Designing a minibinder against a bacterial polymerase beta nucleotidyltransferase domain

The chemical problem at this site was one of mixed surfaces. Aromatic and aliphatic side chains lay close to acidic and basic ones, so a binder had to cover greasy patches without leaving nearby charges buried and unpaired. The target was a bacterial polymerase beta nucleotidyltransferase domain-containing protein, and the binder was a helical protein of 73 residues.

Target sequence: MVKKQAPEAVIKYAFFIRKKNPGIKKIYIFGSYAKGTSHQNSDIDLAVVFDHLSDSFDMQVDLMKMRRAFDTRIEPHPFSESDFNPSNPLANEVLRYGVEIV

Starting binder: SIERIIKRLMKSAKKLQKEGMSLRSFIYFARNVEFKFRKSGPSRESIRKIKKSLRKLIKLFADEYAEKKEEQQ

All complexes here were computer models, so every structure and binding outcome was predicted rather than measured.

The binder's first helix ran along the target helix bearing F57, V61 and M64. Its second helix reached from the target's D43 and D45, across the strand containing H77 and F79, to the region around D83 and N88. Each variant was built on the current lead, initially the starting design, and compared with it.

Variant 1. R31M replaced an arginine in the binder's second helix that had no consistent contact with the target. The edit was predicted to improve binding, and this variant became the lead. The methionine rested against target L90, suggesting that a flexible, nonpolar side chain suited this hydrophobic edge better than a charged one.

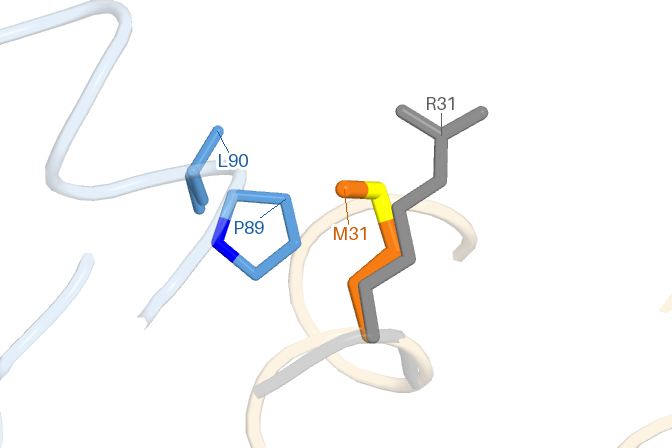
R31M near target P89 and L90, with the old side chain in gray, the new one in orange and target residues in blue. Only one of the repeated predictions is pictured each time, with dashes for its possible hydrogen bonds; the text follows the consensus of the predictions, so the two can differ.

Variant 2. R8K, S25G and N32Q were made together. Binder R8 had paired with target D55 and leaned on F57, S25 had hydrogen-bonded to target E75 and H77, and N32 had touched target F79 while hydrogen-bonding to N88. A weaker binder was expected, so the lead stood. The lysine kept the salt bridge but left F57, and the glycine lost the serine's hydrogen bonds. The glutamine kept the old contacts and added target L90 and the P78 backbone. Losing the hydroxyl was a plausible cost, but this variant could not separate the edits.

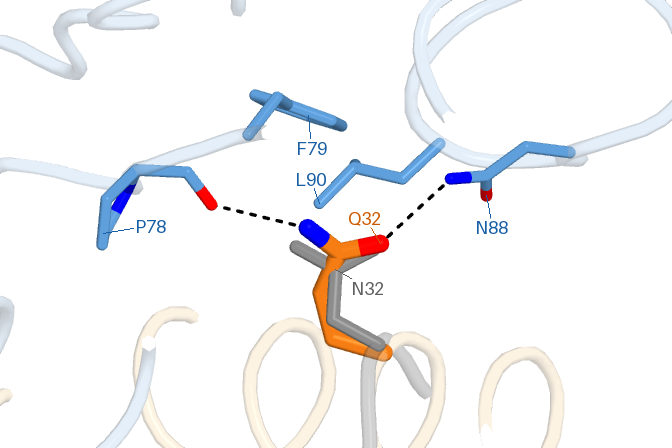
N32Q with target P78, F79, N88 and L90.

Variant 3. L9A and S12A trimmed two first-helix residues that lay against target F57, while I27R changed a second-helix position with no regular target contact. The combination was predicted to impair binding and was dropped. Both alanines still touched F57, and the arginine found no lasting partner. Binder F29 lost target Q60, and binder K36 gained target S56 and F57. Thinner packing around F57 may have let the helices shift.

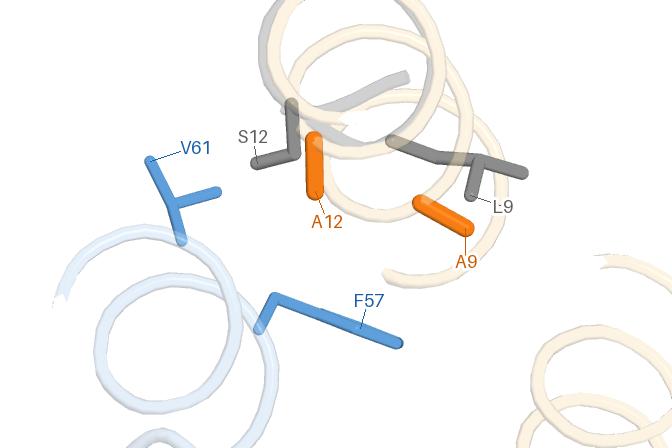
S12A and L9A beside target F57 and V61.

Variant 4. I5V shortened a first-helix residue that only grazed target F57. Predicted binding was essentially unchanged, and the edit was not kept. Valine made the same marginal contact, so the missing methyl group had probably contributed little.

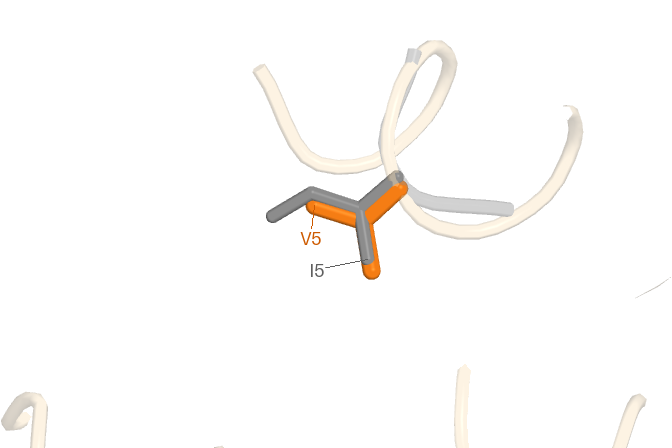
I5V, with no target residue near enough to be drawn.

Variant 5. K36L replaced the second-helix lysine that formed a salt bridge with target D83. This variant was expected to be a much weaker binder and was discarded. Leucine sat against D83 but could not balance its charge, and the hydrogen bond from binder K39 to the target S82 backbone disappeared, as did some packing against target F57 and F79. Trading a carboxylate's partner for a hydrocarbon was the likely cost.

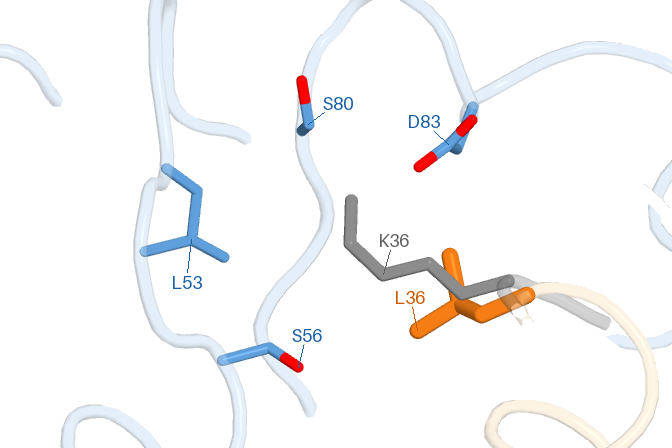
K36L among target L53, S56, S80 and D83.

Variant 6. L9A, on its own, cut back the binder leucine that lay against target F57. The edit was predicted to impair binding, leaving the lead in place. Alanine still reached F57, but binder F29 lost target Q60 and binder N32 lost target F79 and N88, although binder R8 gained a salt bridge to target D58. The leucine's bulk apparently helped seat both helices, and its loss might have been enough to explain variant 3.

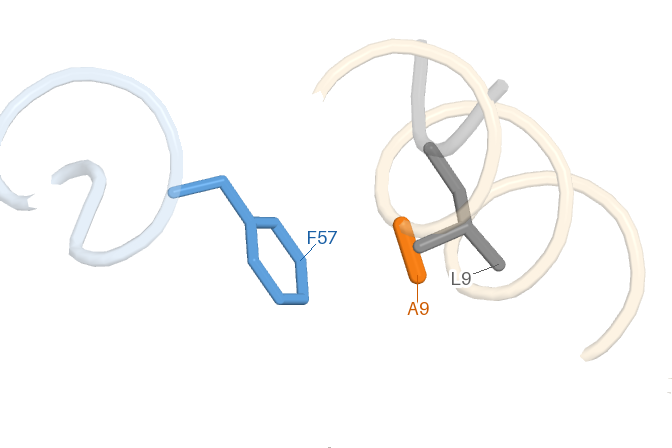
L9A next to target F57.

Variant 7. F29T, N32F and K39T all fell in the second helix. F29 had covered target F57 and Q60, N32 had engaged target F79 and N88, and K39 had bonded to the target S82 backbone and paired with D83. Together they were predicted to impair binding severely, and none was retained. T29 kept F57 and hydrogen-bonded to Q60, F32 touched F79 and D83 but gave up the N88 bond, and T39 fell out of contact. Lost polar interactions and reduced aromatic cover of F57 could both have contributed.

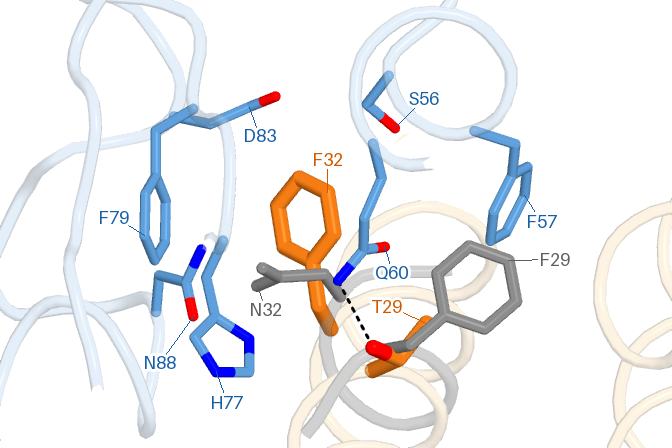
N32F and F29T with target residues including F57, Q60, F79, D83 and N88.

Variant 8. N32Q alone added a methylene to the binder residue that touched target F79 and hydrogen-bonded to N88. The result was expected to bind more weakly and was set aside. Glutamine preserved both interactions and also reached target L90, yet binder R8 and S12 lost target F57, and binder F29 lost Q60. The longer side chain may have nudged the binder out of position, gaining locally at the expense of the F57 patch.

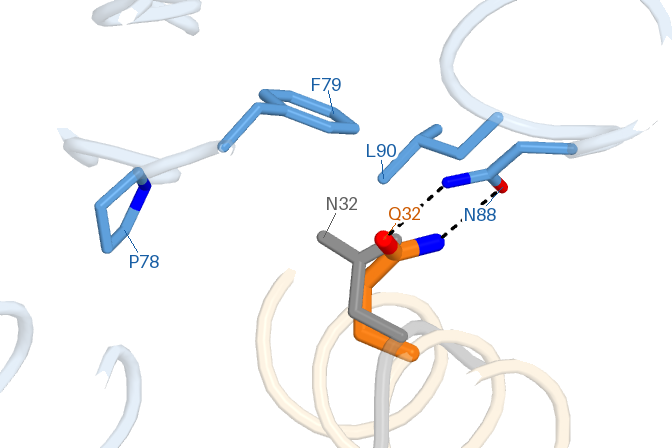
N32Q alongside target P78, F79, N88 and L90.

Variant 9. K15Q, E19Q and F35W spanned both interface helices. Binder K15 had rested on target V61. E19 had lain along target M64 and K65, with a backbone hydrogen bond to R67 and a salt bridge to R68, and F35 had covered target D83, S87 and N88. The set was predicted to impair binding and went no further. The glutamines kept everything except the R68 salt bridge. Tryptophan added target P89 and a bond to the S87 backbone, while binder M31 lost target L90 and binder K39 lost target S82. Either the missing charge or the larger ring could have been responsible.

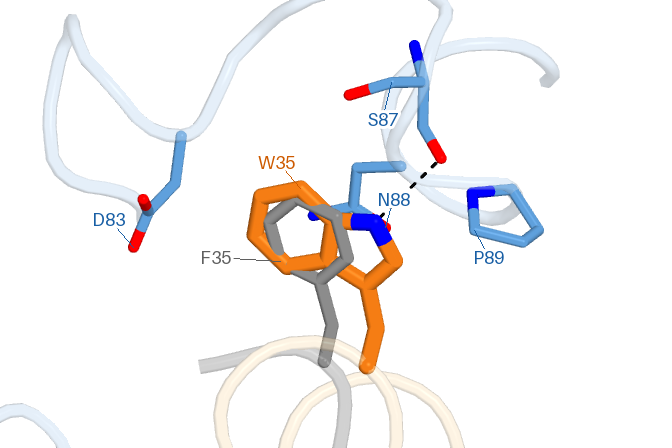
F35W with target D83, S87, N88 and P89.

Variant 10. E19R reversed the charge at the end of the binder's first helix, where glutamate had paired with target R68 and lain along M64 and K65. Predicted binding fell sharply, and the lead was unchanged. Arginine retained the packing and the backbone bond to target R67, but put a positive charge close to K65 and R68. Repulsion in place of attraction was the most likely explanation.

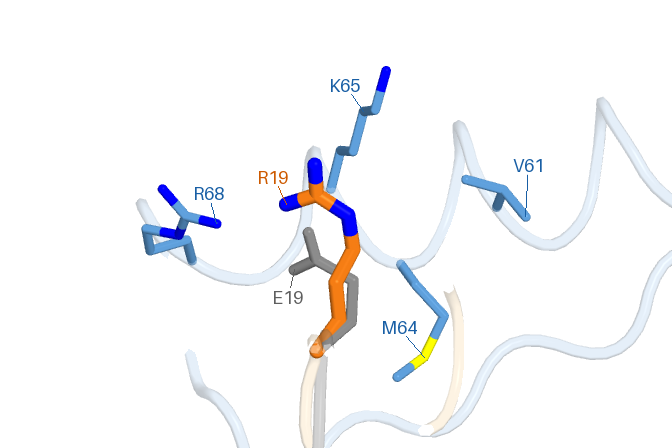
E19R near target V61, M64, K65 and R68.

Variant 11. F29W enlarged the binder ring that sat against target F57 and Q60. This variant was expected to be a weaker binder and was not adopted. Despite its size, tryptophan only brushed those residues, and binder L16 lost target M64. The indole probably could not settle into the space that phenylalanine had filled.

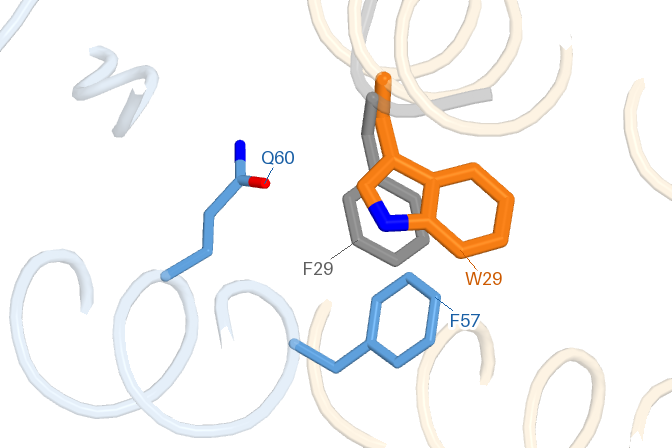
F29W beside target F57 and Q60.

Variant 12. E19R, M31I and N32F altered the binder residues that had engaged target R68, L90 and the F79/N88 pair, respectively. A far weaker binder was expected, and the lead stayed. The model could not place this variant reliably, so no new contacts could be trusted. E19R had been heavily penalized alone and might have been sufficient here, leaving the other edits' roles unresolved.

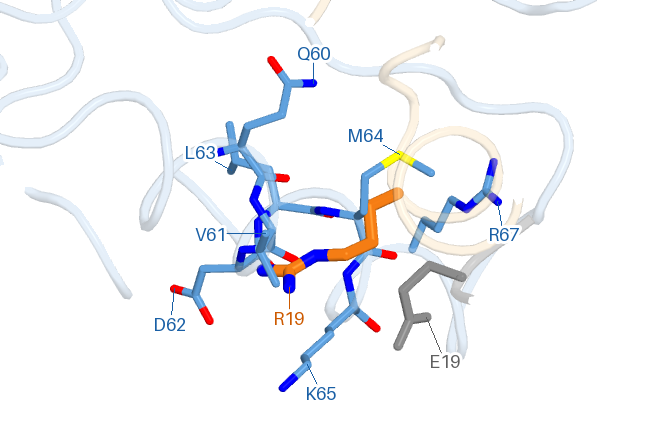
E19R, with the variant superimposed on the earlier design's pose, near target residues including V61, M64, K65 and R67.

Variant 13. I5V and S12A changed the first helix, where I5 had skimmed target F57 and S12 had rested on it. Y28L changed the second-helix residue lying against target F30, H77 and L90. The combination was predicted to improve binding and became the current lead, carrying all three edits along with R31M. Each new residue kept its predecessor's partners, so the contacts did not explain the gain. Alanine and leucine both favor helices, and each removed a hydroxyl from a largely nonpolar setting, which may have helped. I5V had been neutral alone, but neither of the others was isolated.

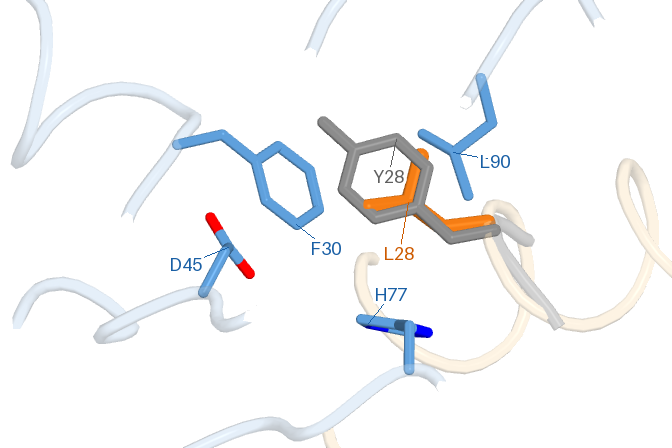
Y28L with target F30, D45, H77 and L90.

Variant 14. R44K changed a third-helix residue with no persistent target contact. Binding was predicted to stay about the same, and the lead kept its arginine. Lysine also stayed clear of the target, as seemed reasonable for a charge-preserving swap outside the interface.

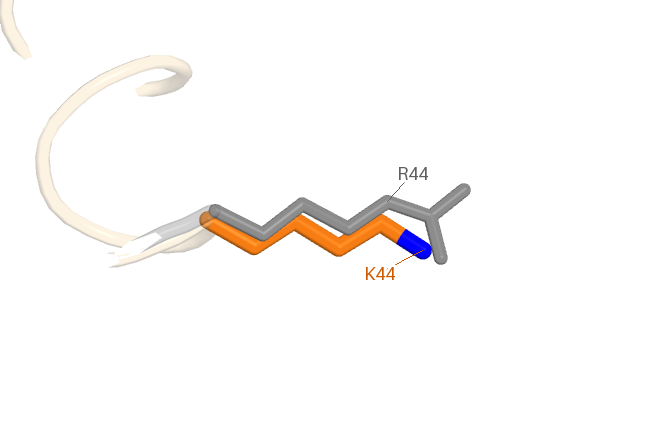
R44K, with no target residue close enough to show.

Variant 15. R8K, N32Q and E64I were combined. Binder R8 had engaged target D55 and F57, N32 had engaged target F79 and N88, and E64 lay off the interface in the third helix. These edits were predicted to impair binding and were not carried forward. K8 and Q32 kept the old partners, Q32 again reached target L90, and I64 remained uninvolved. Binder K36, however, exchanged its salt bridge with target D83 for a hydrogen bond to S56. N32Q was the likeliest contributor, given its result alone.

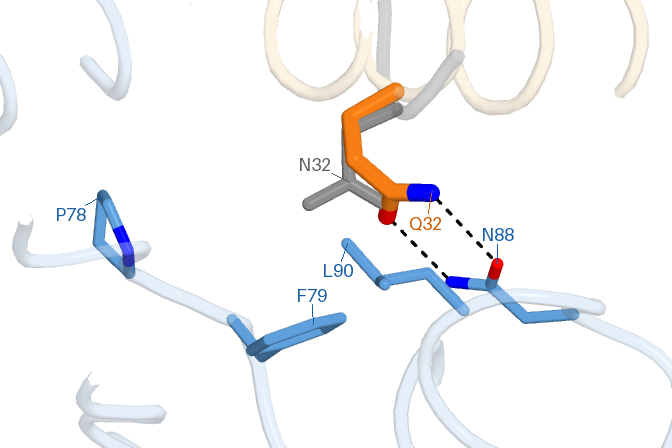
N32Q shown with target P78, F79, N88 and L90.

Variant 16. L9E put an acid in place of the binder leucine that contacted target F57. The variant was expected to be a much weaker binder and was rejected. Glutamate still touched F57, while binder N32 lost target F79 and binder K39 lost the target S82 backbone. Removing water from a carboxylate against an aromatic ring is costly, which could explain a larger penalty than alanine had incurred.

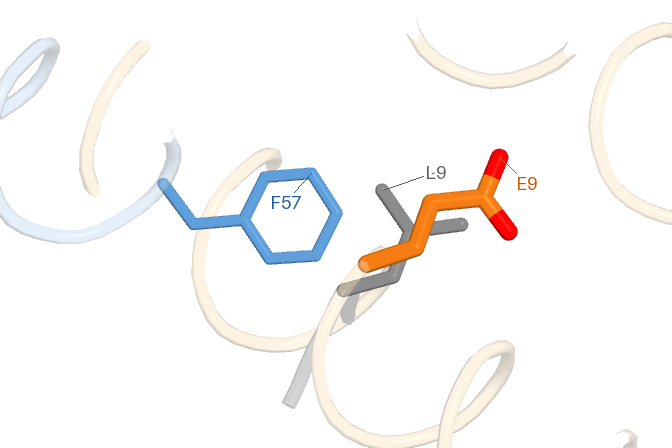
L9E next to target F57.

Variant 17. F35S removed the second-helix ring that covered target D83, S87 and N88. It was predicted to impair binding, so the lead held. Serine made only glancing contact with target S87, N88 and P89. Binder K36 lost its D83 salt bridge, and binder K39 moved from target S82 to S87. The ring had probably both covered the loop and helped keep the neighboring lysines aligned.

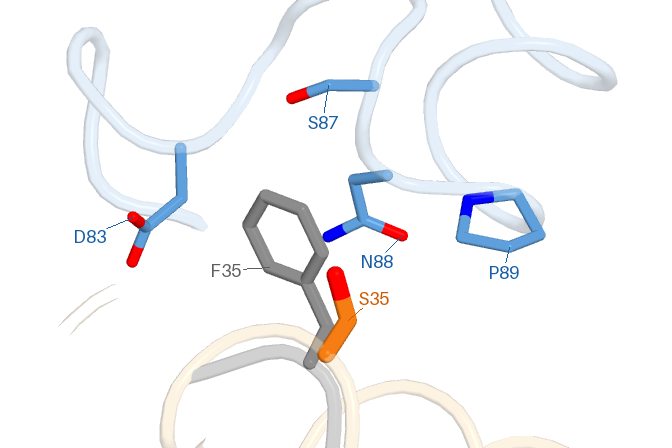
F35S with target D83, S87, N88 and P89.

The best design overall was variant 13, carrying I5V, S12A, Y28L and R31M. It was expected to be a much stronger binder than the start, and its interface was modeled with confidence. M31 was not among its consistent contacts, so the early L90 contact may not have been the whole reason for that edit's benefit.

Final binder: SIERVIKRLMKAAKKLQKEGMSLRSFILFAMNVEFKFRKSGPSRESIRKIKKSLRKLIKLFADEYAEKKEEQQ

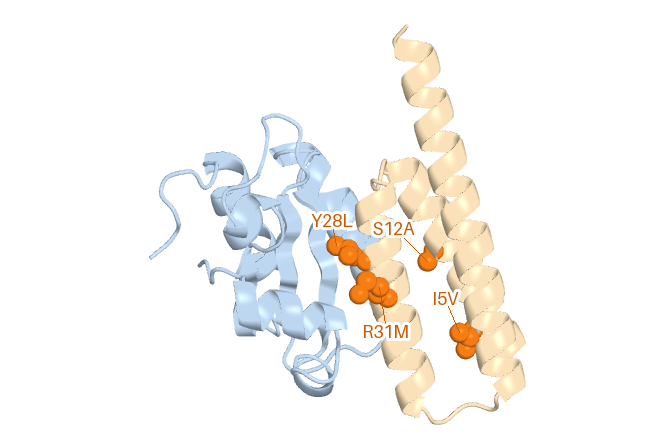
The final complex, with the target in pale blue, the binder in pale orange and side chains differing from the start as orange spheres.

The predictions favored well-fitted hydrophobic cover for target F57, with leucine at binder position 9 and phenylalanine at 29. Shrinking or charging position 9 was penalized, as was enlarging 29. Binder A12 against F57 and L28 against target F30, H77 and L90 were favored as part of a combination, and methionine was preferred to arginine at 31. Near the target's N88 loop, the models favored a short amide at binder position 32 and a phenyl ring at 35.

The clearest charge preferences were an acid at binder position 19, facing target K65 and R68, and lysine at 36, facing target D83. Binder R8 with target D55, S25 with target E75 and H77, and K39 with target S82 and D83 also belonged to the final interface, but were edited only in combinations. Binder L16 and M21 against target M64, and R24 with target D43 and D45, went untested. Overall, the predictions favored keeping the charge pairs intact and avoiding a positive charge near target R68, an acid against F57, or a longer side chain that gained a local contact while loosening others.